Biochemist: The target is a DUF3240 domain-containing protein from Sphingobium, possibly just one domain of it: MSRLVLTIFCAASDGQTIAAALRDALDAPVHLRREDVLGRDFGDAGTGERVAGTLLRMAVEVEIMARQVAEAVETARRARRRLPFRWRTVAMLDGGRVE

The starting minibinder is: QHSEEQIDKLEWLFEVLFNKIYEQAQREGDQEALERADEKFDEIYEAAMGMSNEEFEEFLAEARREARKVYDGDAEEIAAAVLRLSRAIRRRRQ

Computed backbone of the complex, before any changes:
């Protein structure tokens, strides 16, 4: 089974809740990064709209097996309130822990 | 009925409007505030999804104006903007 990195890009308000749910469901550590995201809606008009086009999001990252992807995404869906999230997986070529 | 771009814009605007409300309610442990925010989200979102394409574009423009007013606002200012959008939705249903 290949290992994957699942990254969920959600609204900042959902980040801790999603991370905790994934940690519990997958019994795995979960990494969090706050991100500023430039969106499409505010980027094409007036100076105020360019500034207003930044969203505060969280990237929630966990290492999983391919067979766990559906469970992980559903766990995140149930844990969020209402705001959408995006997700992707990337294959790991290698990885490990150094003591 | 609505294009992917239109939906993306609405979702972006909802993120601007609701994220701080949710964060404040979570910080305060205020479950009732979380539930009230969910109800307003569902009301406005469901109404928007049910609009014609023309009505949807008009609503997007109005929601964008409200989001601009409160972009740097606190959760109370944003909540007031959400209530104004809720009232606008009810007017459009006539």
């Amino acid at each position: 089974m290949s290992r994957l990195v699942l990254t969920i890009f959600c609204a900042a308000s959902d980040g801790q809740t999603i991370a905790a749910a994934l940690r519990d469901a997958l019994d795995a550590p979960v990494h969090l990064r706050r991100e500023d995201v430039l969106g499409r809606d505010f980027g094409d008009a007036g100076t105020g709209e360019r500034v207003a086009g930044t969203l505060l999001r969280m990237a929630v990252e966990v290492e999983i097996m391919a067979r766990q992807v559906a469970e992980a995404v559903e766990t995140a869906r149930r844990a969020r309130r209402r705001l959408p999230f995006r997700w992707r997986t990337v294959a790991m070529l290698d990885g490990g822990r150094v003591e | 009925q609505h294009s992917e771009e239109q939906i993306d814009k609405l979702e972006w605007l909802f993120e601007v409007l609701f994220n701080k409300i949710y964060e404040q309610a979570q910080r305060e442990g205020d479950q009732e505030a979380l539930e009230r925010a969910d109800e307003k989200f569902d009301e406005i979102y469901e109404a928007a999804m049910g609009m014609s394409n023309e009505e949807f574009e008009e609503f997007l423009a109005e929601a964008r104006r409200e989001a601009r007013k409160v972009y740097d606002g606190d959760a109370e200012e944003i909540a007031a903007a959400v209530l104004r959008l809720s009232r606008a939705i009810r007017r459009r249903r006539q």

Structural biologist: All structures and binding outcomes here are computed predictions, not measurements.

Biochemist: If we introduce Phe41→Leu/Arg64→Thr into the binder, should we expect an improvement?

Structural biologist: No, expect a large decline. In the parent sequence, Phe41 on helix 2 rests against the target's Arg82 and Leu83, while Arg64 on helix 3 forms a salt bridge with its Glu49. The mutant has no reliable docking position. Losing either the ring or the charge could be responsible.

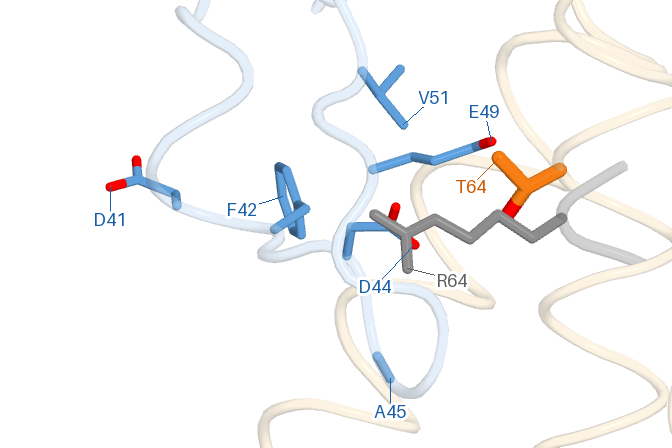
Arg64→Thr near target Phe42, Asp44 and Glu49, with the old side chain gray, the new one orange and target residues blue. Each close-up shows one of several predicted models, with close polar atoms joined by dashes; the text counts only contacts that most of the models share.

Biochemist: Does Trp12→Thr make the association less stable?

Structural biologist: No, predicted stability is about the same. Trp12, on helix 1, lies against the target's Gly39, Phe42 and Leu55. Threonine still reaches Phe42 and Leu55, and binder Arg64 gains a hydrogen bond to the Phe42 backbone, which may offset the smaller side chain.

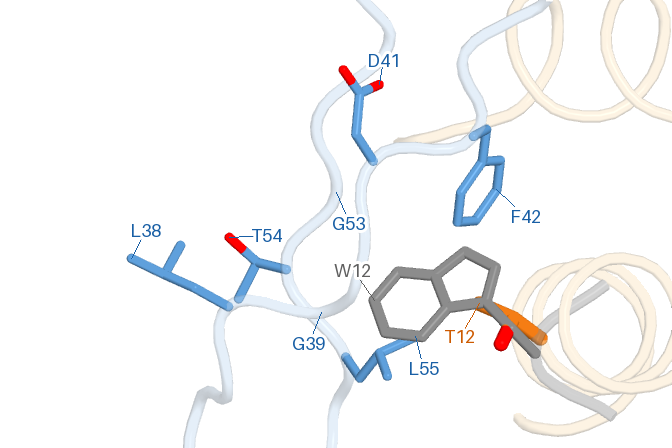
Trp12→Thr beside target Gly39, Phe42 and Leu55.

Biochemist: Would Lys9→Leu/Phe41→Gln bind more weakly or more strongly than the parent sequence?

Structural biologist: Far more weakly, the prediction says, with no convincing complex. Lys9 on helix 1 only grazes target Asp41, so I suspect Phe41 more: polar glutamine is a poor substitute for a ring against target Leu83. The pair doesn't prove that, though.

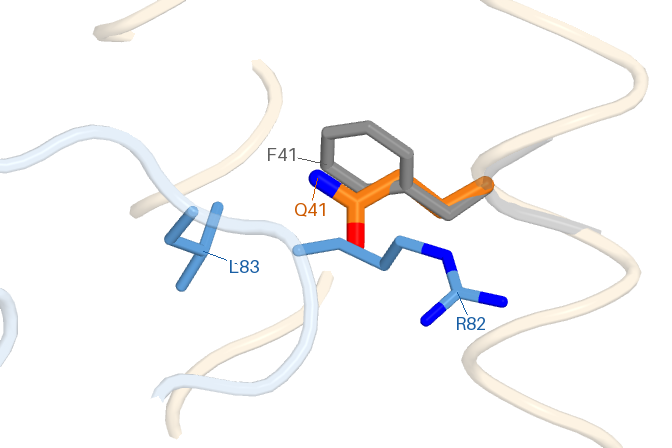
Phe41→Gln laid onto the parent's pose, with target Arg82 and Leu83.

Biochemist: Does Glu15→Ile/Leu34→Ile make it bind better?

Structural biologist: No, predicted binding is much worse, and the docking becomes uncertain. Glu15 on helix 1 normally touches the target's Ala11, Leu55 and Leu83 and pairs with its Arg57, which isoleucine cannot do. Leu34 on helix 2 leans on target Arg81, where a differently branched side chain might also fit poorly.

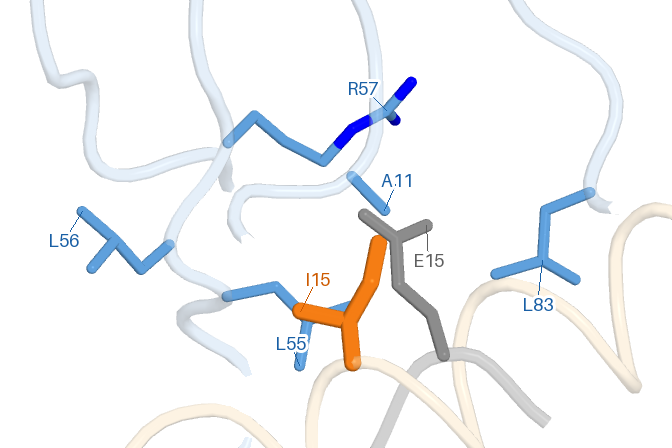
Glu15→Ile among target Ala11, Leu55, Arg57 and Leu83.

Biochemist: Can you tell me whether Ala63→Leu improves or worsens binding?

Structural biologist: It improves predicted binding, so it enters the parent sequence. Neither side chain at this helix 3 position holds a contact with the target. Elsewhere, binder Trp12 picks up target Val37 and binder Val16 picks up Leu55, while Arg64 trades its Glu49 salt bridge for a hydrogen bond to the Phe42 backbone. Leucine may adjust how the binder's helices sit together.

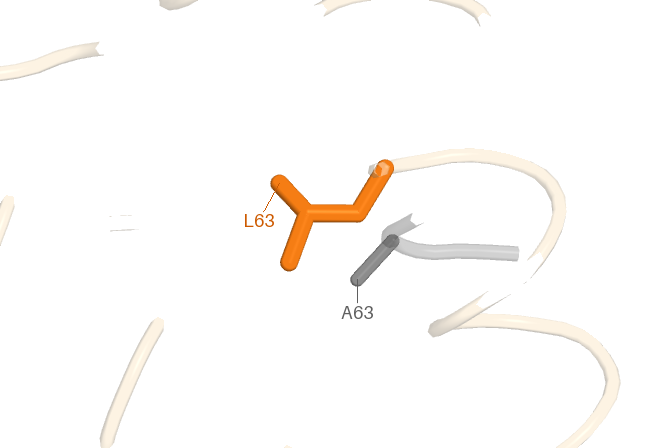
Ala63→Leu, with no target residue close enough to show.

Biochemist: Is Leu13→Phe/Gln31→Glu affinity-enhancing, affinity-reducing or neutral?

Structural biologist: Affinity-enhancing in the prediction, and both are carried forward. Leu13 on helix 1 brushes target Val51, whereas phenylalanine makes no lasting contact. Position 31 on helix 2 skims target Arg81 before and after, though a negative charge plausibly suits that neighbour. Binder Arg64 regains Glu49 and Tyr71 gains a hydrogen bond to target Thr54, but some packing by Trp12, Arg64 and Arg68 disappears. Neither replacement can take sole credit.

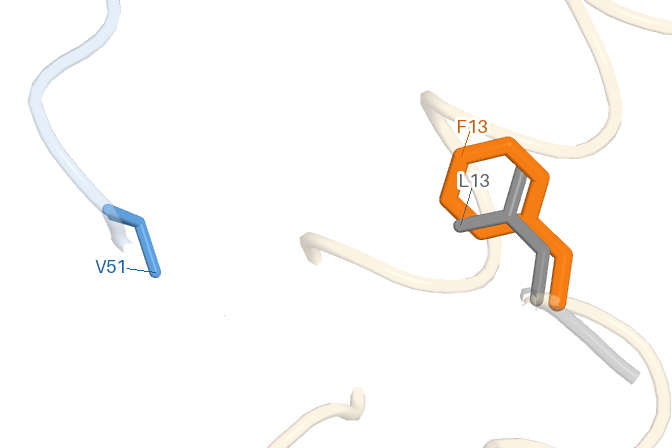
Leu13→Phe near target Val51.

Biochemist: Should we expect an improvement from Phe41→Tyr/Ile78→Ala?

Structural biologist: Yes, an improvement is expected, and both join the parent sequence. By this stage Phe41 packs only against target Arg82; tyrosine keeps the ring and reaches Leu83 too. Position 78, on helix 4, stays off the interface. The wider contact may help, but the two effects aren't separated.

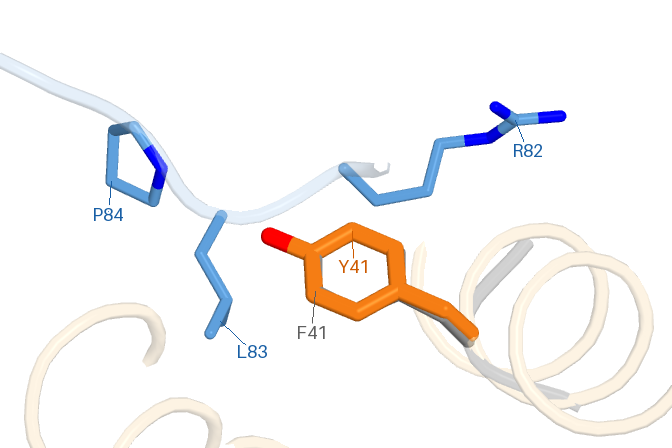
Phe41→Tyr beside target Arg82, Leu83 and Pro84.

Biochemist: Does Trp12→Lys/Arg64→Tyr destabilise the association?

Structural biologist: Yes, severely in the prediction, which finds no dependable binding arrangement. The parent's Trp12 now covers target Val37, Gly39, Thr54 and Leu55 and hydrogen-bonds to the Ala52 backbone, while Arg64 pairs with target Asp44. Lysine would bring charge into a largely nonpolar patch, and tyrosine cannot form the salt bridge. Either might be costly.

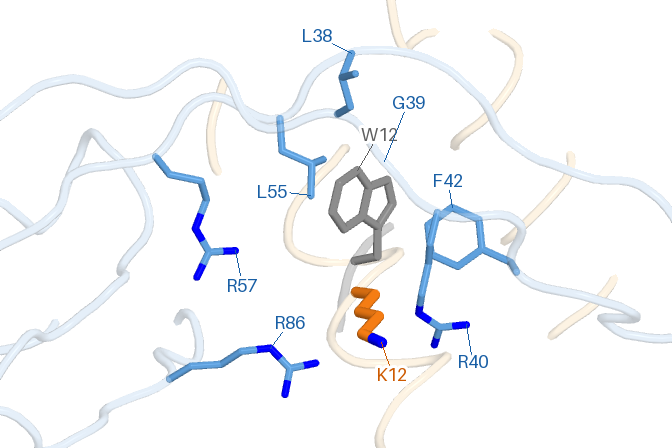
Trp12→Lys near target Gly39, Phe42 and Leu55.

Biochemist: Would Lys9→Glu/Lys40→Leu bind more weakly or more strongly?

Structural biologist: Probably neither; they are predicted roughly equal, so the parent sequence stays. Lys9 now touches target Phe42 and forms a salt bridge with Asp44, and glutamate keeps only the Phe42 contact. Position 40, on helix 2, doesn't engage the target. Binder Trp12 gains Phe42, while Tyr71 loses a hydrogen bond to Thr54.

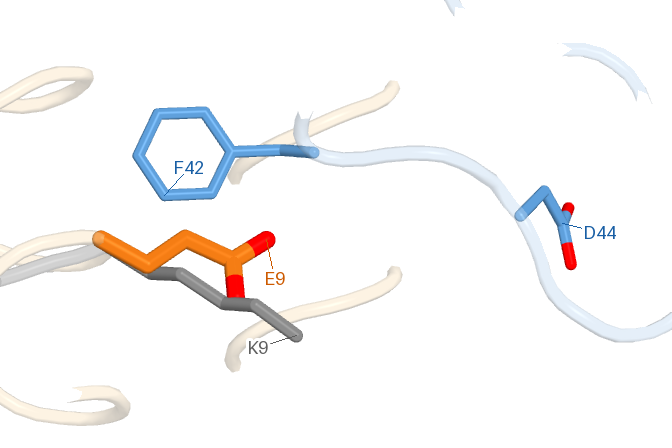
Lys9→Glu beside target Phe42 and Asp44.

Biochemist: Does Lys9→Glu/Gln24→Glu give better binding?

Structural biologist: No, predicted binding stays about the same. Position 24 on helix 1 has no steady partner either way. The Asp44 salt bridge goes again, but binder Trp12 and Phe13 both settle against target Phe42, perhaps compensating.

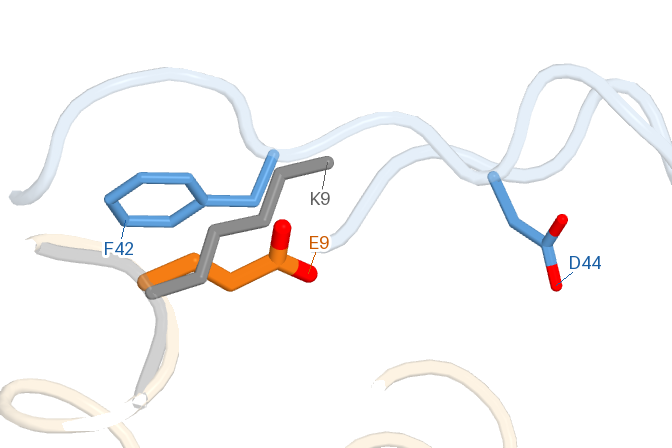
Lys9→Glu with target Phe42 and Asp44.

Biochemist: Does Ser86→Ala improve or worsen binding?

Structural biologist: It worsens predicted binding. Neither residue at this helix 4 position engages the target, yet binder Trp12 loses its packing against target Thr54, and Tyr71 loses a hydrogen bond to it. The effect seems indirect, and the contacts don't reveal how it arises.

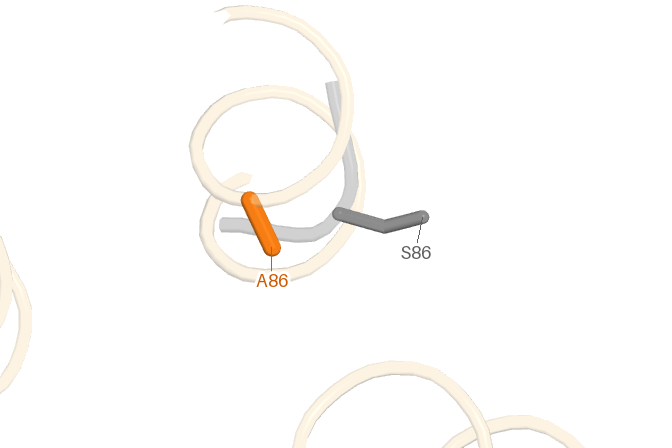
Ser86→Ala, with no target residue within range to draw.

Biochemist: How would you categorise Tyr41→Phe/Arg68→Ala: enhancing, reducing or neutral?

Structural biologist: Neutral for predicted affinity. Phenylalanine keeps target Arg82 but lets go of Leu83, and alanine removes the hydrogen bond from Arg68, on helix 3, to the backbone of target Arg50. Both contacts look dispensable here, which cautions against crediting tyrosine alone for the earlier gain.

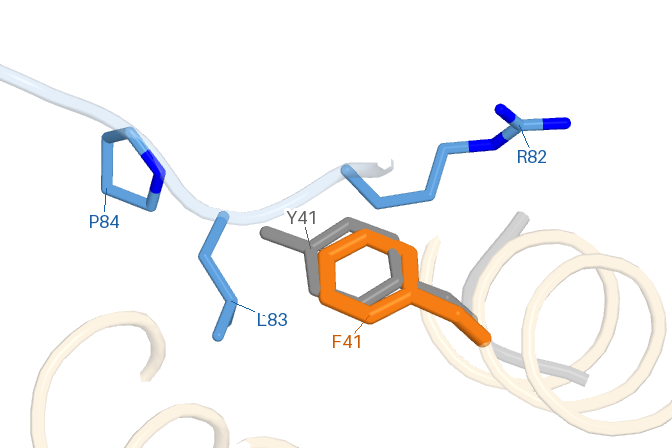
Tyr41→Phe next to target Arg82, Leu83 and Pro84.

Biochemist: If we introduce Tyr41→Trp/Asp72→Glu, should the binder improve?

Structural biologist: No, expect a decline. Tryptophan still meets target Arg82 and Leu83, and loop position 72 remains without a partner. Binder Asp8 gains a salt bridge with target Arg86, but binder Phe18 loses Leu83. The larger ring may crowd that spot, although the loop replacement could contribute.

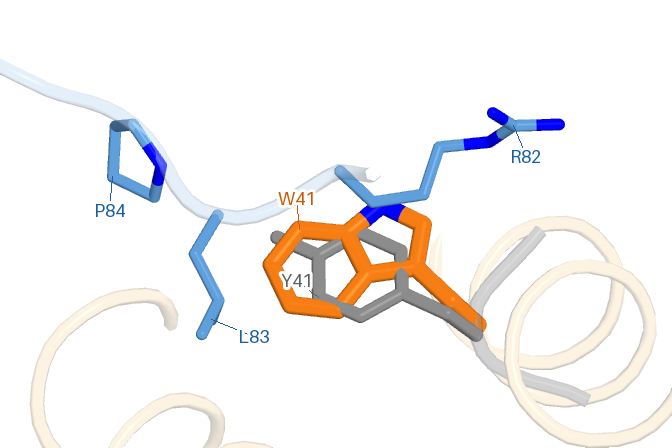
Tyr41→Trp against target Arg82, Leu83 and Pro84.

Biochemist: Is the association less stable with Asp38→Arg/Arg64→His?

Structural biologist: Yes, far less stable by prediction, with no trustworthy docking. Asp38 on helix 2 forms salt bridges with target Arg81 and Arg82, so arginine would turn attraction into repulsion. Histidine, shorter and mostly uncharged, is also unlikely to preserve Arg64's pairing with target Asp44. Their shares of the loss are unknown.

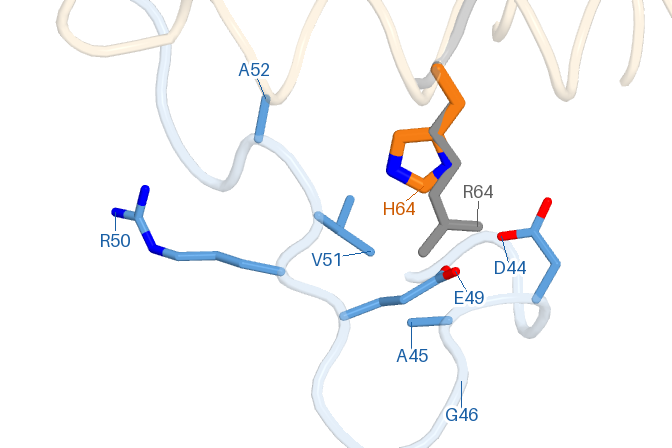
Arg64→His laid onto the parent's pose, near target Asp44, Glu49 and Val51.

Biochemist: Would Glu76→Lys be weaker or stronger than the parent sequence?

Structural biologist: Probably neither, according to the prediction. This helix 4 position makes no sustained target contact with either charge, which is presumably why the reversal is tolerated.

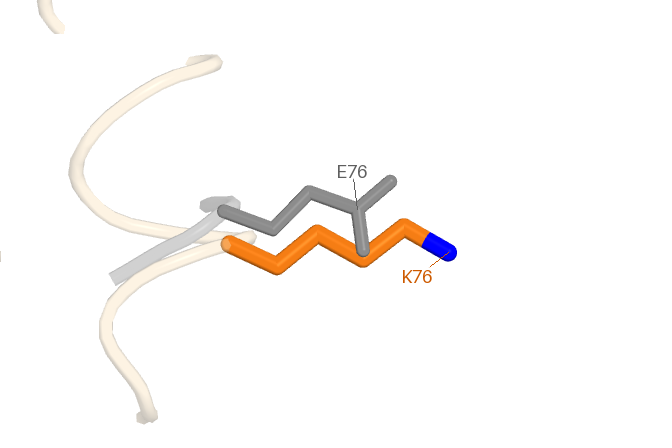
Glu76→Lys, with no target residue near enough to appear.

Biochemist: Does Lys9→Glu alone make it bind better?

Structural biologist: No, predicted binding is about unchanged. Glutamate retains target Phe42 and gives up Asp44, while binder Trp12 and Phe13 gain Phe42. With the replacement isolated, that salt bridge looks expendable, perhaps because the added packing makes up for it.

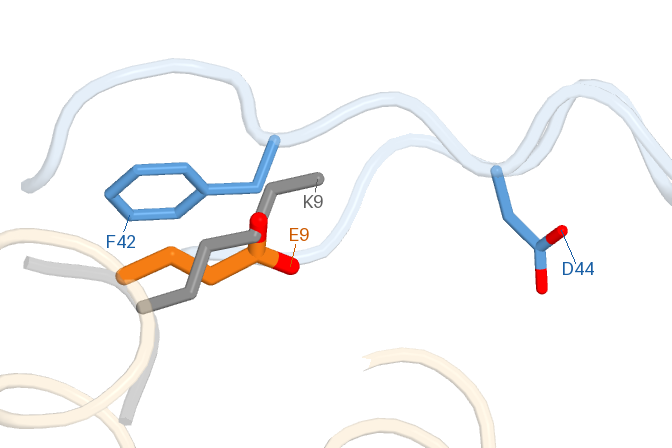
Lys9→Glu near target Phe42 and Asp44.

Biochemist: Can you tell me whether Glu5→Val/Glu15→Tyr helps or hurts?

Structural biologist: It hurts predicted binding. Position 5 on helix 1 only skirts target Arg40 and Phe42 in either form. Tyr15 keeps the packing against target Ala11, Leu55, Arg57 and Leu83 and adds hydrogen bonds to the backbone of Ala12 and Leu56. However, the Arg57 salt bridge goes, as does a hydrogen bond from binder Tyr71 to Thr54. I infer that charge matters at position 15, though neither mutant there isolates it.

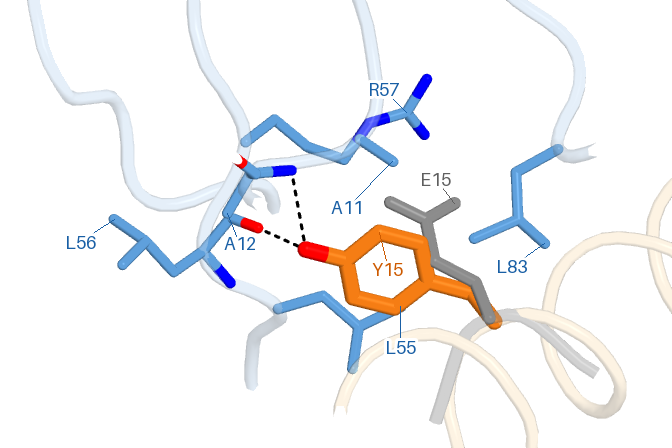
Glu15→Tyr among target Ala11, Ala12, Leu55, Leu56, Arg57 and Leu83.

Biochemist: Which design comes out best overall?

Structural biologist: The one carrying Leu13→Phe/Gln31→Glu/Phe41→Tyr/Ala63→Leu/Ile78→Ala. It is predicted to bind far better than the start, with a confidently modelled interface.

Its sequence is: QHSEEQIDKLEWFFEVLFNKIYEQAQREGDEEALERADEKYDEIYEAAMGMSNEEFEEFLAELRREARKVYDGDAEEAAAAVLRLSRAIRRRRQ

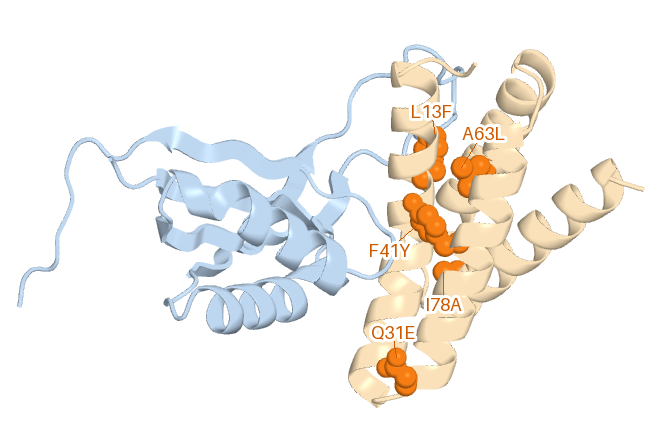
The final complex, with the target pale blue, the binder pale orange and side chains that differ from the start as orange spheres.

Biochemist: So what does this target want from a binder?

Structural biologist: The predictions favor acidic side chains facing its arginines: binder Asp8 against Arg40, Glu15 against Arg57, and Glu31, Asp38 and Asp42 against Arg81 and Arg82. They also favor nonpolar packing, with binder Trp12 and Val16 on target Leu55, Phe18 and Tyr22 on Leu83, and tyrosine or phenylalanine at binder position 41 beside Arg82. Threonine at 12 is tolerated in the starting design. Binder Asn19 and Gln26 hydrogen-bond to target Ser13, and Tyr71 to Thr54, although those binder positions are never varied.

Away from the interface, the predictions favor leucine at binder position 63 and serine at 86, while positions 9 and 76 accept either charge. Keep Arg64 for the target's acidic Asp44 or Glu49. Avoid removing the acids at 15 and 38, putting lysine at 12, or using leucine, glutamine or tryptophan at 41. The advice on Arg64 and these warnings all rest on paired replacements, so the individual blame remains an inference.